# An antibody Fv against an Ignicoccus HEPN domain-containing protein

The starting design was an antibody Fv seated across a mostly helical face of its target, a HEPN domain-containing protein from Ignicoccus.

Target: MDAWRKTAEEYLWMADILSTMGRYSGALLLLCHAYDVCMKWRNGDQDKTPFKYVPKECPTLIFPSGDETPEDLVTLDHVIEMSAKVKKCLGLQ

Starting design: VH: QVQLQQPGSELVRPGASVKLSCKASGYTSRIFSIHWVKQRPGQGLEWIGNIDPSDGDTNYNEKFKRKATLTVDTSSNTAYMELSSLTSEDSAVYFCTVGTANYWGQGTSVTVSS VL: DVVMTQTPLSLPVSLGDQASISCRSSQSYTGLLGLPVLHWYLQKPGQSPKLLIYKATERASGVPDRFSGSGSGTDFTLKISRVEAEDLGVYFCSQYYDSRATFGGGTKLEIK

Here is the predicted structure of the unmutated complex.
Amino acid sequence: MDAWRKTAEEYLWMADILSTMGRYSGALLLLCHAYDVCMKWRNGDQDKTPFKYVPKECPTLIFPSGDETPEDLVTLDHVIEMSAKVKKCLGLQ
Amino acid sequence: QVQLQQPGSELVRPGASVKLSCKASGYTSRIFSIHWVKQRPGQGLEWIGNIDPSDGDTNYNEKFKRKATLTVDTSSNTAYMELSSLTSEDSAVYFCTVGTANYWGQGTSVTVSS
Amino acid sequence: DVVMTQTPLSLPVSLGDQASISCRSSQSYTGLLGLPVLHWYLQKPGQSPKLLIYKATERASGVPDRFSGSGSGTDFTLKISRVEAEDLGVYFCSQYYDSRATFGGGTKLEIK
């Protein structure tokens, strides 16, 4: 299970890089995966089904909505709030 | 559009508690934190703390940690702040905001009258 | 513990003047996903603050283009190119950093 925590941390670090570049949709995608992996680590759950433990915004905002893409829909505020959830899950405050 | 509805005023006695409400409407996402901000007459803005409506997790300004208690009722889209052991220093307008303070309620004026 | 230092405290102007307001943060972005963000607000008497500038430079919906924000890191500026009567009030900056918000002390824009 240490590999699950490490995987979540690696996704968080990659999201940080994308956020500093202003690429918020990619950052959110990675944060959603980081949170899912982190919650699986916390619960001792090795189920590899994606997005078992994520907020509903994750499956909503990583797909197009009509003619709008995630790049059009995802804002810095989404990244900020999701990163806070990941950091709390990892104990990084 | 997000709208945050707060009652206009509360008159309370010293030593009592008051529970302020902030009802959100037009809200399409529940991952955005709800923040509470204090403003005494003629003064600046003080951050009290926030609450994550998805799981109820809170962060507090240390100055308010023993004064304020934040809760949320997701069934009614309403956040609450309870202020305890009220003194004249607690007389202020209290705002709720969403996210990085993009949207503000109209504020509740709390008057602590001896 | 981020401190936002806002200057000046009072800014008397004539209508049509340019106005400039400064905000300085004691902390820049230094940590993993701290994600500092600075906003500017206008507050009129008896009202809540209204968002003017999102993320240091982006005008909020309905905000005239005579308002502009600039700066990065620790130093930020709000400029009003031609002050109108509706622009009078108290201006605040805020910084959201590491899940916490901090506010500048305010600048009262008033007619001399």

All structures and outcomes here were computed, and none was confirmed by experiment. Binder residues carry H: or L: for the heavy or light chain, target residues have no prefix, and numbering is sequential along each chain.

Light-chain side chains gathered around the target's Ile80, with hydrogen bonds to Asp77 and Glu81 alongside. CDR-L1 reached the helix bearing Leu12 and Asp16, CDR-H1 lay against Glu57, and CDR-H2 aspartates paired with Lys85 and Lys88. At each step, a script mutated the running best.

## Around Asp77, Ile80 and Glu57

Step 1 made L:Tyr54Trp, a variant that should bind far less tightly than the starting design. This framework tyrosine had hydrogen-bonded to Asp77, and with tryptophan the Fv could not be placed reliably. The larger indole lacks a hydroxyl and probably could not reproduce that bond in the available space.

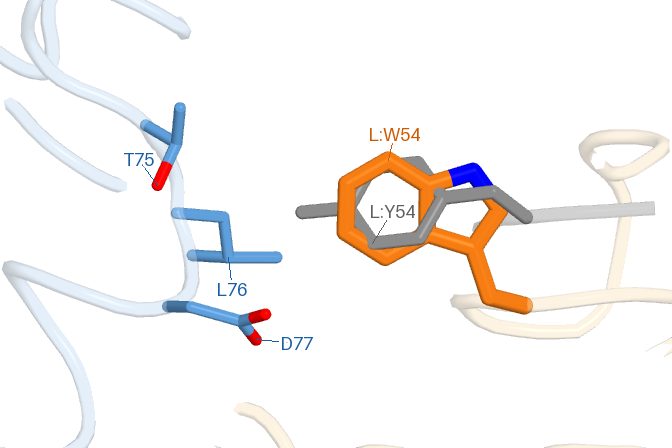
L:Tyr54Trp beside Thr75, Leu76 and Asp77, with the old side chain gray, the new one orange and target residues blue. Here and below, any dashes link polar atoms that lie close in one sampled model; the text goes by what most predictions agree on, which may be fewer bonds.

In step 2, H:Arg30His likely left complex formation about unchanged, and it was not kept. The CDR-H1 arginine had sat near the like charge of Lys56, whereas histidine packed against that lysine. Both made a backbone hydrogen bond to Glu57, which may be why the side chain mattered little.

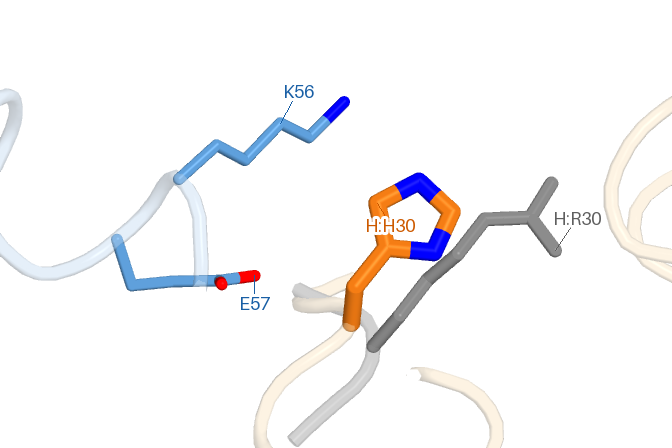
H:Arg30His near the target's Lys56 and Glu57.

For step 3's L:Leu35Gly, the interface was predicted to bind far worse. The CDR-L1 leucine had rested on Val79 and Ile80, and the variant found no convincing binding mode. Glycine presumably uncovered that hydrophobic patch and may also have loosened the loop.

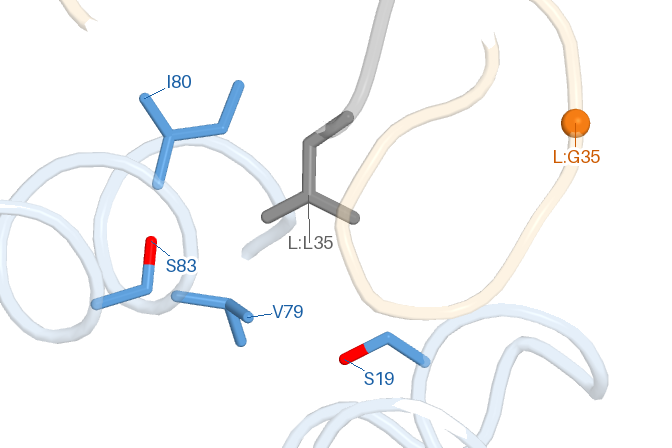
L:Leu35Gly laid onto the earlier design's pose, near Ser19, Val79, Ile80 and Ser83.

For H:Thr28Ile + H:Arg30His, step 4, we'd expect binding on par with the running best's. Neither threonine nor isoleucine at H:28 touched the target consistently, and histidine again met Lys56 and kept the backbone bond to Glu57. Elsewhere, L:Leu35 lost contact with Ile80. The pair was not carried forward.

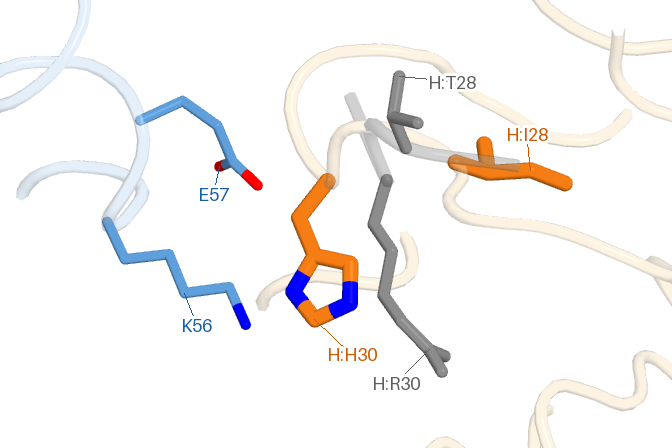
H:Thr28Ile + H:Arg30His with the target's Lys56 and Glu57.

In the model, step 5's L:Tyr96Leu appeared to leave the Fv far worse at binding. The CDR-L3 tyrosine had lain against Ile80, and without it the docking became uncertain. Leucine is hydrophobic too, so the ring's reach, shape or hydroxyl probably mattered.

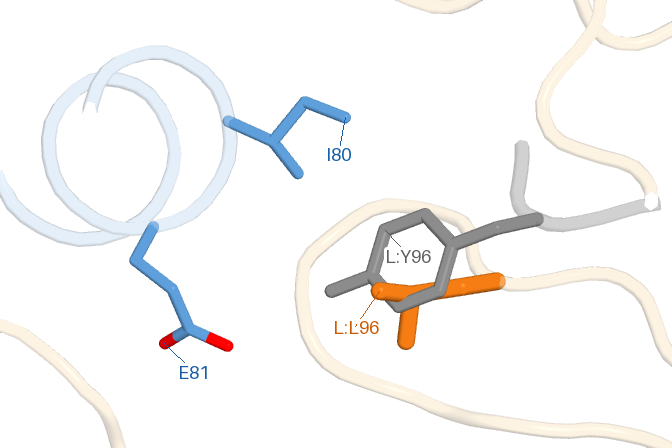
L:Tyr96Leu beside the target's Ile80 and Glu81.

## The CDR3 loops and CDR-L1

In step 6, H:Ala101Leu + L:Ser99Tyr rendered the modelled Fv far stickier toward the target, and this became the running best. Serine had only grazed Ala84, whereas tyrosine packed against Ala84, Lys85 and Lys88, plausibly because a ring suits the lysines' aliphatic stems. H:101, in CDR-H3, had no persistent contact before or after. Contacts also shifted elsewhere: H:Asp55 gained a salt bridge to Lys85 and H:Asn59 a hydrogen bond to Lys88, while H:Thr100 lost its bond to Asp77. The mutations arrived together, so this step could credit neither alone.

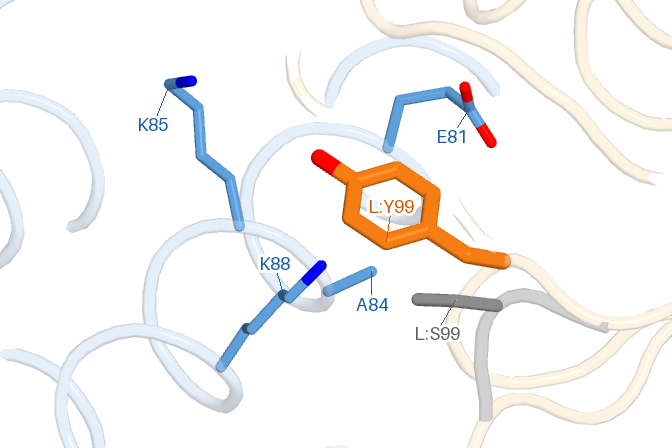
L:Ser99Tyr near Glu81, Ala84, Lys85 and Lys88, with the old binder laid onto the new pose.

Step 7 gave L:Leu32His + L:Leu33His, which should bind far less tightly than the running best. Between them, the leucines had covered Leu12, Trp13, Ala15, Asp16 and Ser83, with backbone bonds to Asp16 and Lys87. The histidines reached only Trp13 and Asp16, and CDR-L3 lost its hold on Lys87. Despite a new hydrogen bond to Trp13, polar rings seemed ill suited to this largely nonpolar patch, though either mutation could have dominated.

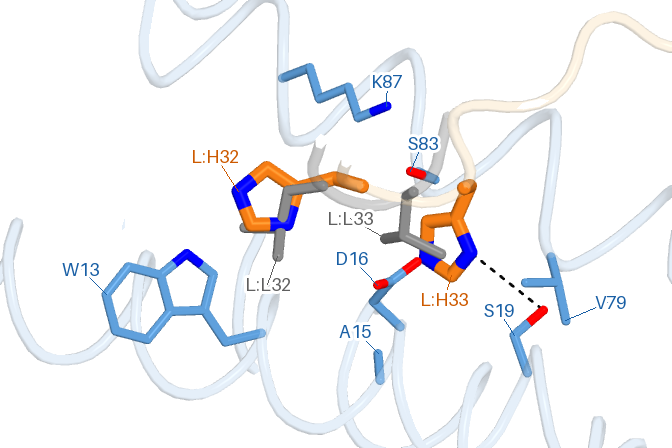
L:Leu32His + L:Leu33His among Trp13, Ala15, Asp16, Ser83 and Lys87.

In step 8, L:Tyr99Val likely disfavored complex formation. Valine merely brushed Ala84, giving up the packing on Lys85 and Lys88, and H:Asn59 lost its bond to Lys88. Because H:Leu101 remained, this supported a contribution from the tyrosine itself, probably through its longer reach.

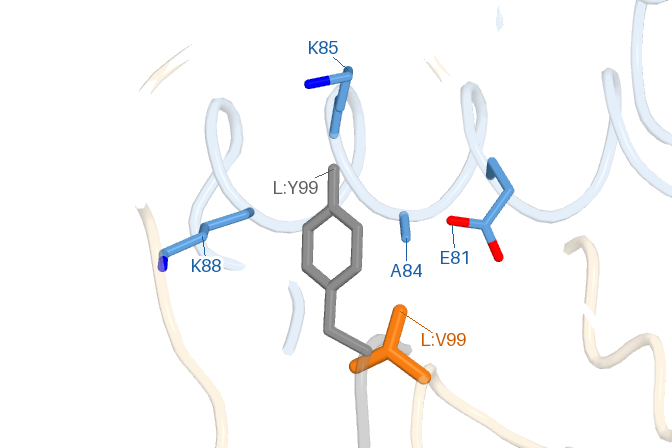
L:Tyr99Val facing Glu81, Ala84, Lys85 and Lys88.

With L:Val37Thr in step 9, the interface was computed to bind far worse. The CDR-L1 valine had packed against Ile80, which threonine scarcely met. L:Tyr97 switched its hydrogen bond from Lys87 to Gln93, and L:Asp98 lost its salt bridge to Lys87. Threonine is about valine's size, so the likely trouble was a hydroxyl in a hydrophobic cluster.

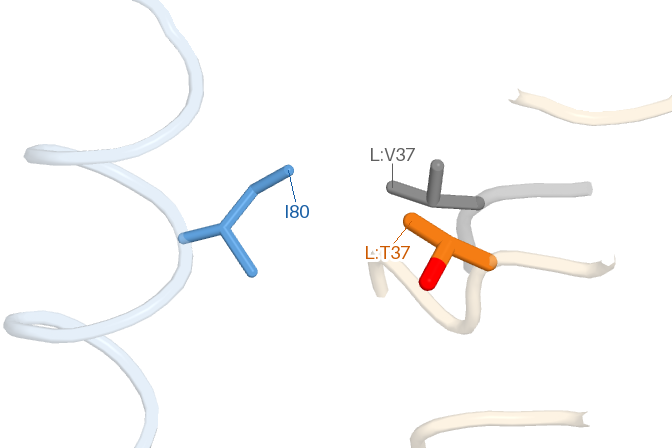
L:Val37Thr next to the target's Ile80.

## The lysine-rich stretch and the Leu12 helix

For step 10's H:Ser54Phe + H:Asn59Gln, both in CDR-H2, we'd expect weaker binding than the running best's. Phenylalanine extended serine's contact with Pro55 to Tyr53 and Val54, but glutamine traded asparagine's bond to Lys88 for a glancing touch on Gln93. H:Asp55 and L:Tyr99 also lost contacts with Lys85. The added packing apparently did not offset these losses, although the mutations' effects could not be separated.

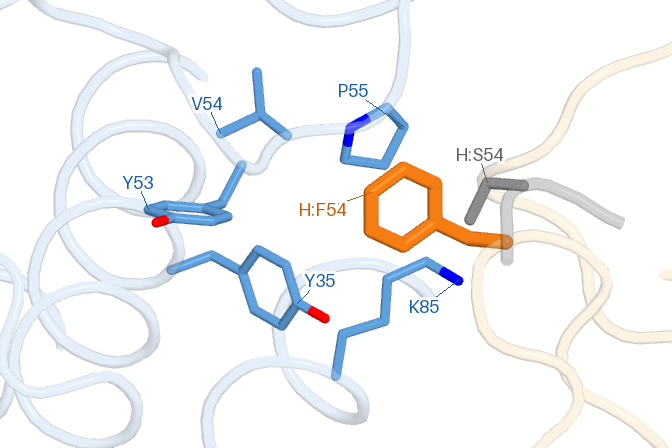
H:Ser54Phe near the target's Tyr35, Tyr53, Val54, Pro55 and Lys85.

As modelled in step 11, L:Asp98Asn appeared to leave the Fv worse at binding. Aspartate had formed a salt bridge with Lys87, while the neutral amide hydrogen-bonded to Gln93 instead. Its neighbors loosened too, L:Tyr97 from Lys87 and L:Tyr99 from Lys85, suggesting that the charge helped position CDR-L3.

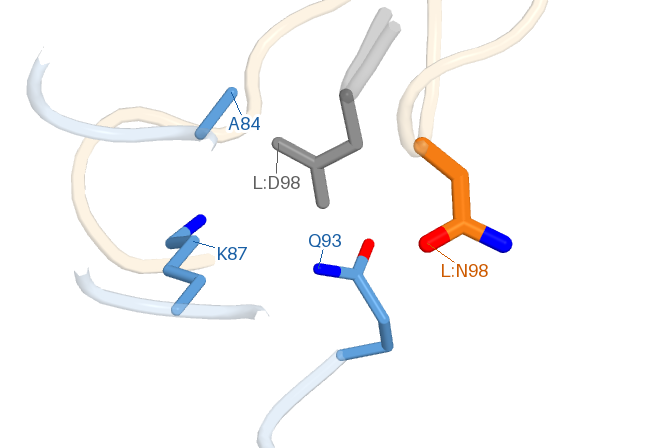
L:Asp98Asn with Ala84, Lys87 and Gln93.

Step 12's L:Leu33Tyr was predicted to make the Fv far less sticky. Leucine had nestled among Leu12, Ala15, Asp16 and Ser83, and the variant yielded no trustworthy complex. Tyrosine was probably too bulky to fit while preserving the backbone bonds to Asp16 and Lys87.

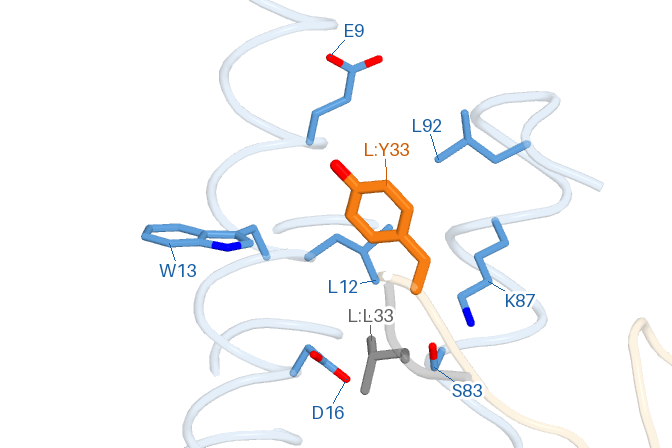
L:Leu33Tyr among Leu12, Trp13, Asp16, Ser83 and Lys87.

## CDR-H1 and CDR-H2 around Pro55

Step 13 introduced H:Thr28Ile alone, a variant that should bind more tightly, and it replaced the step 6 design as the running best. Neither side chain held a steady target contact, but H:Tyr27 gained a hydrogen bond to Glu57 and H:Ile31 packed against His78. The effect may therefore have come through the shape of CDR-H1. In step 4, paired with H:Arg30His on the starting design, the mutation had shown no benefit, and the contacts did not settle why.

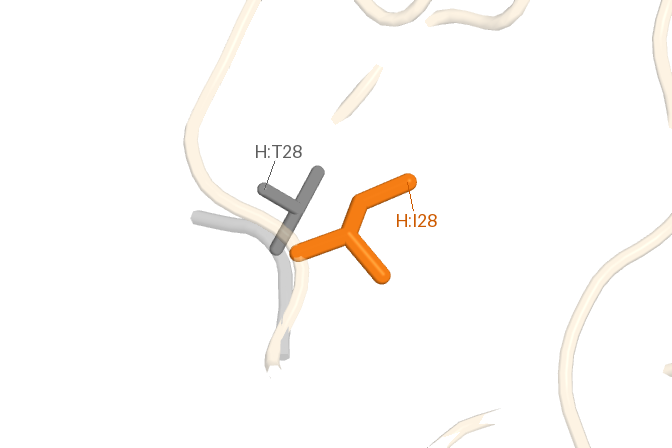
H:Thr28Ile, with no target residue close enough to be drawn.

In step 14, H:Ser54Asp likely favored complex formation, and it was carried forward. Aspartate kept the contact with Pro55 and replaced serine's hydrogen bond to Lys85 with a salt bridge. Nearby, H:Asp55 gained a bond to Tyr35 and H:Asp57 packed against Lys88. A short acidic side chain seemed a good match for this positively charged edge.

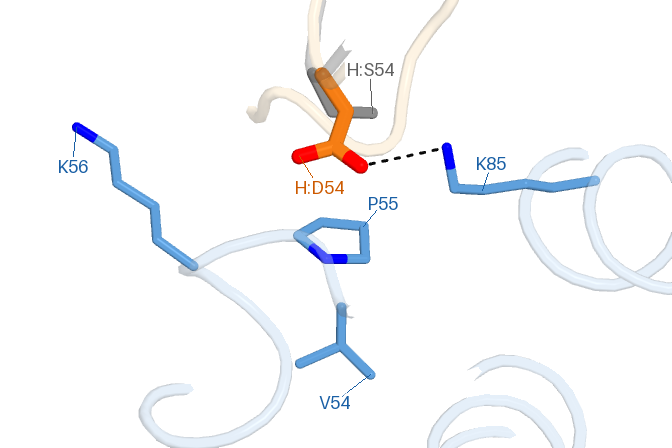
H:Ser54Asp beside the target's Val54, Pro55, Lys56 and Lys85.

For H:Asp54Leu, step 15, the predicted interface bound far worse. Leucine touched Tyr35 and Pro55 but forfeited the salt bridge to Lys85, while H:Tyr27 and H:Ser29 came away from Glu57. As the phenylalanine variant had suggested, extra hydrophobic contact here seemed a poor substitute for a polar partner to Lys85.

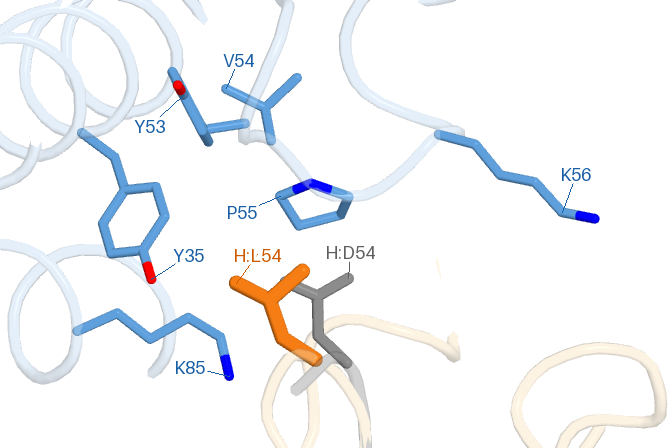
H:Asp54Leu near the target's Tyr35, Tyr53, Pro55 and Lys85.

## The interface as a whole

The overall best came from step 14 and carried H:Thr28Ile + H:Ser54Asp + H:Ala101Leu + L:Ser99Tyr. It was predicted to bind far better than the start, with a confidently modelled interface.

Final design: VH: QVQLQQPGSELVRPGASVKLSCKASGYISRIFSIHWVKQRPGQGLEWIGNIDPDDGDTNYNEKFKRKATLTVDTSSNTAYMELSSLTSEDSAVYFCTVGTLNYWGQGTSVTVSS VL: DVVMTQTPLSLPVSLGDQASISCRSSQSYTGLLGLPVLHWYLQKPGQSPKLLIYKATERASGVPDRFSGSGSGTDFTLKISRVEAEDLGVYFCSQYYDYRATFGGGTKLEIK

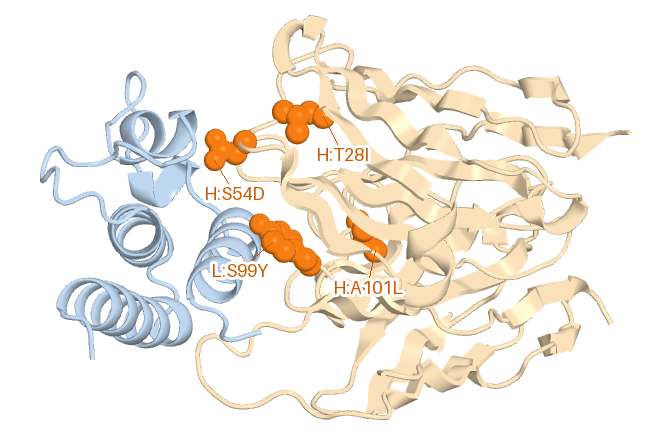
The final complex, with the target pale blue, the binder pale orange and side chains that differ from the start as orange spheres.

The predictions favored a closely fitted hydrophobic center, with L:Leu35, L:Val37 and L:Tyr96 around Ile80, and L:Leu32 and L:Leu33 against the Leu12 helix. Beside it, they favored keeping L:Tyr54 as a hydrogen-bond partner for Asp77. Along the lysines, they preferred aspartate at H:54 for Lys85 and at L:98 for Lys87, with tyrosine at L:99 lying over Ala84 and Lys85. Isoleucine at H:28 seemed to help indirectly, depending on context, H:30 tolerated histidine, and the role of H:Leu101 was never isolated.

The changes to avoid, by these predictions, were shrinking the central side chains, enlarging them or making them more polar, and giving up an acidic partner of a lysine, even in exchange for more packing.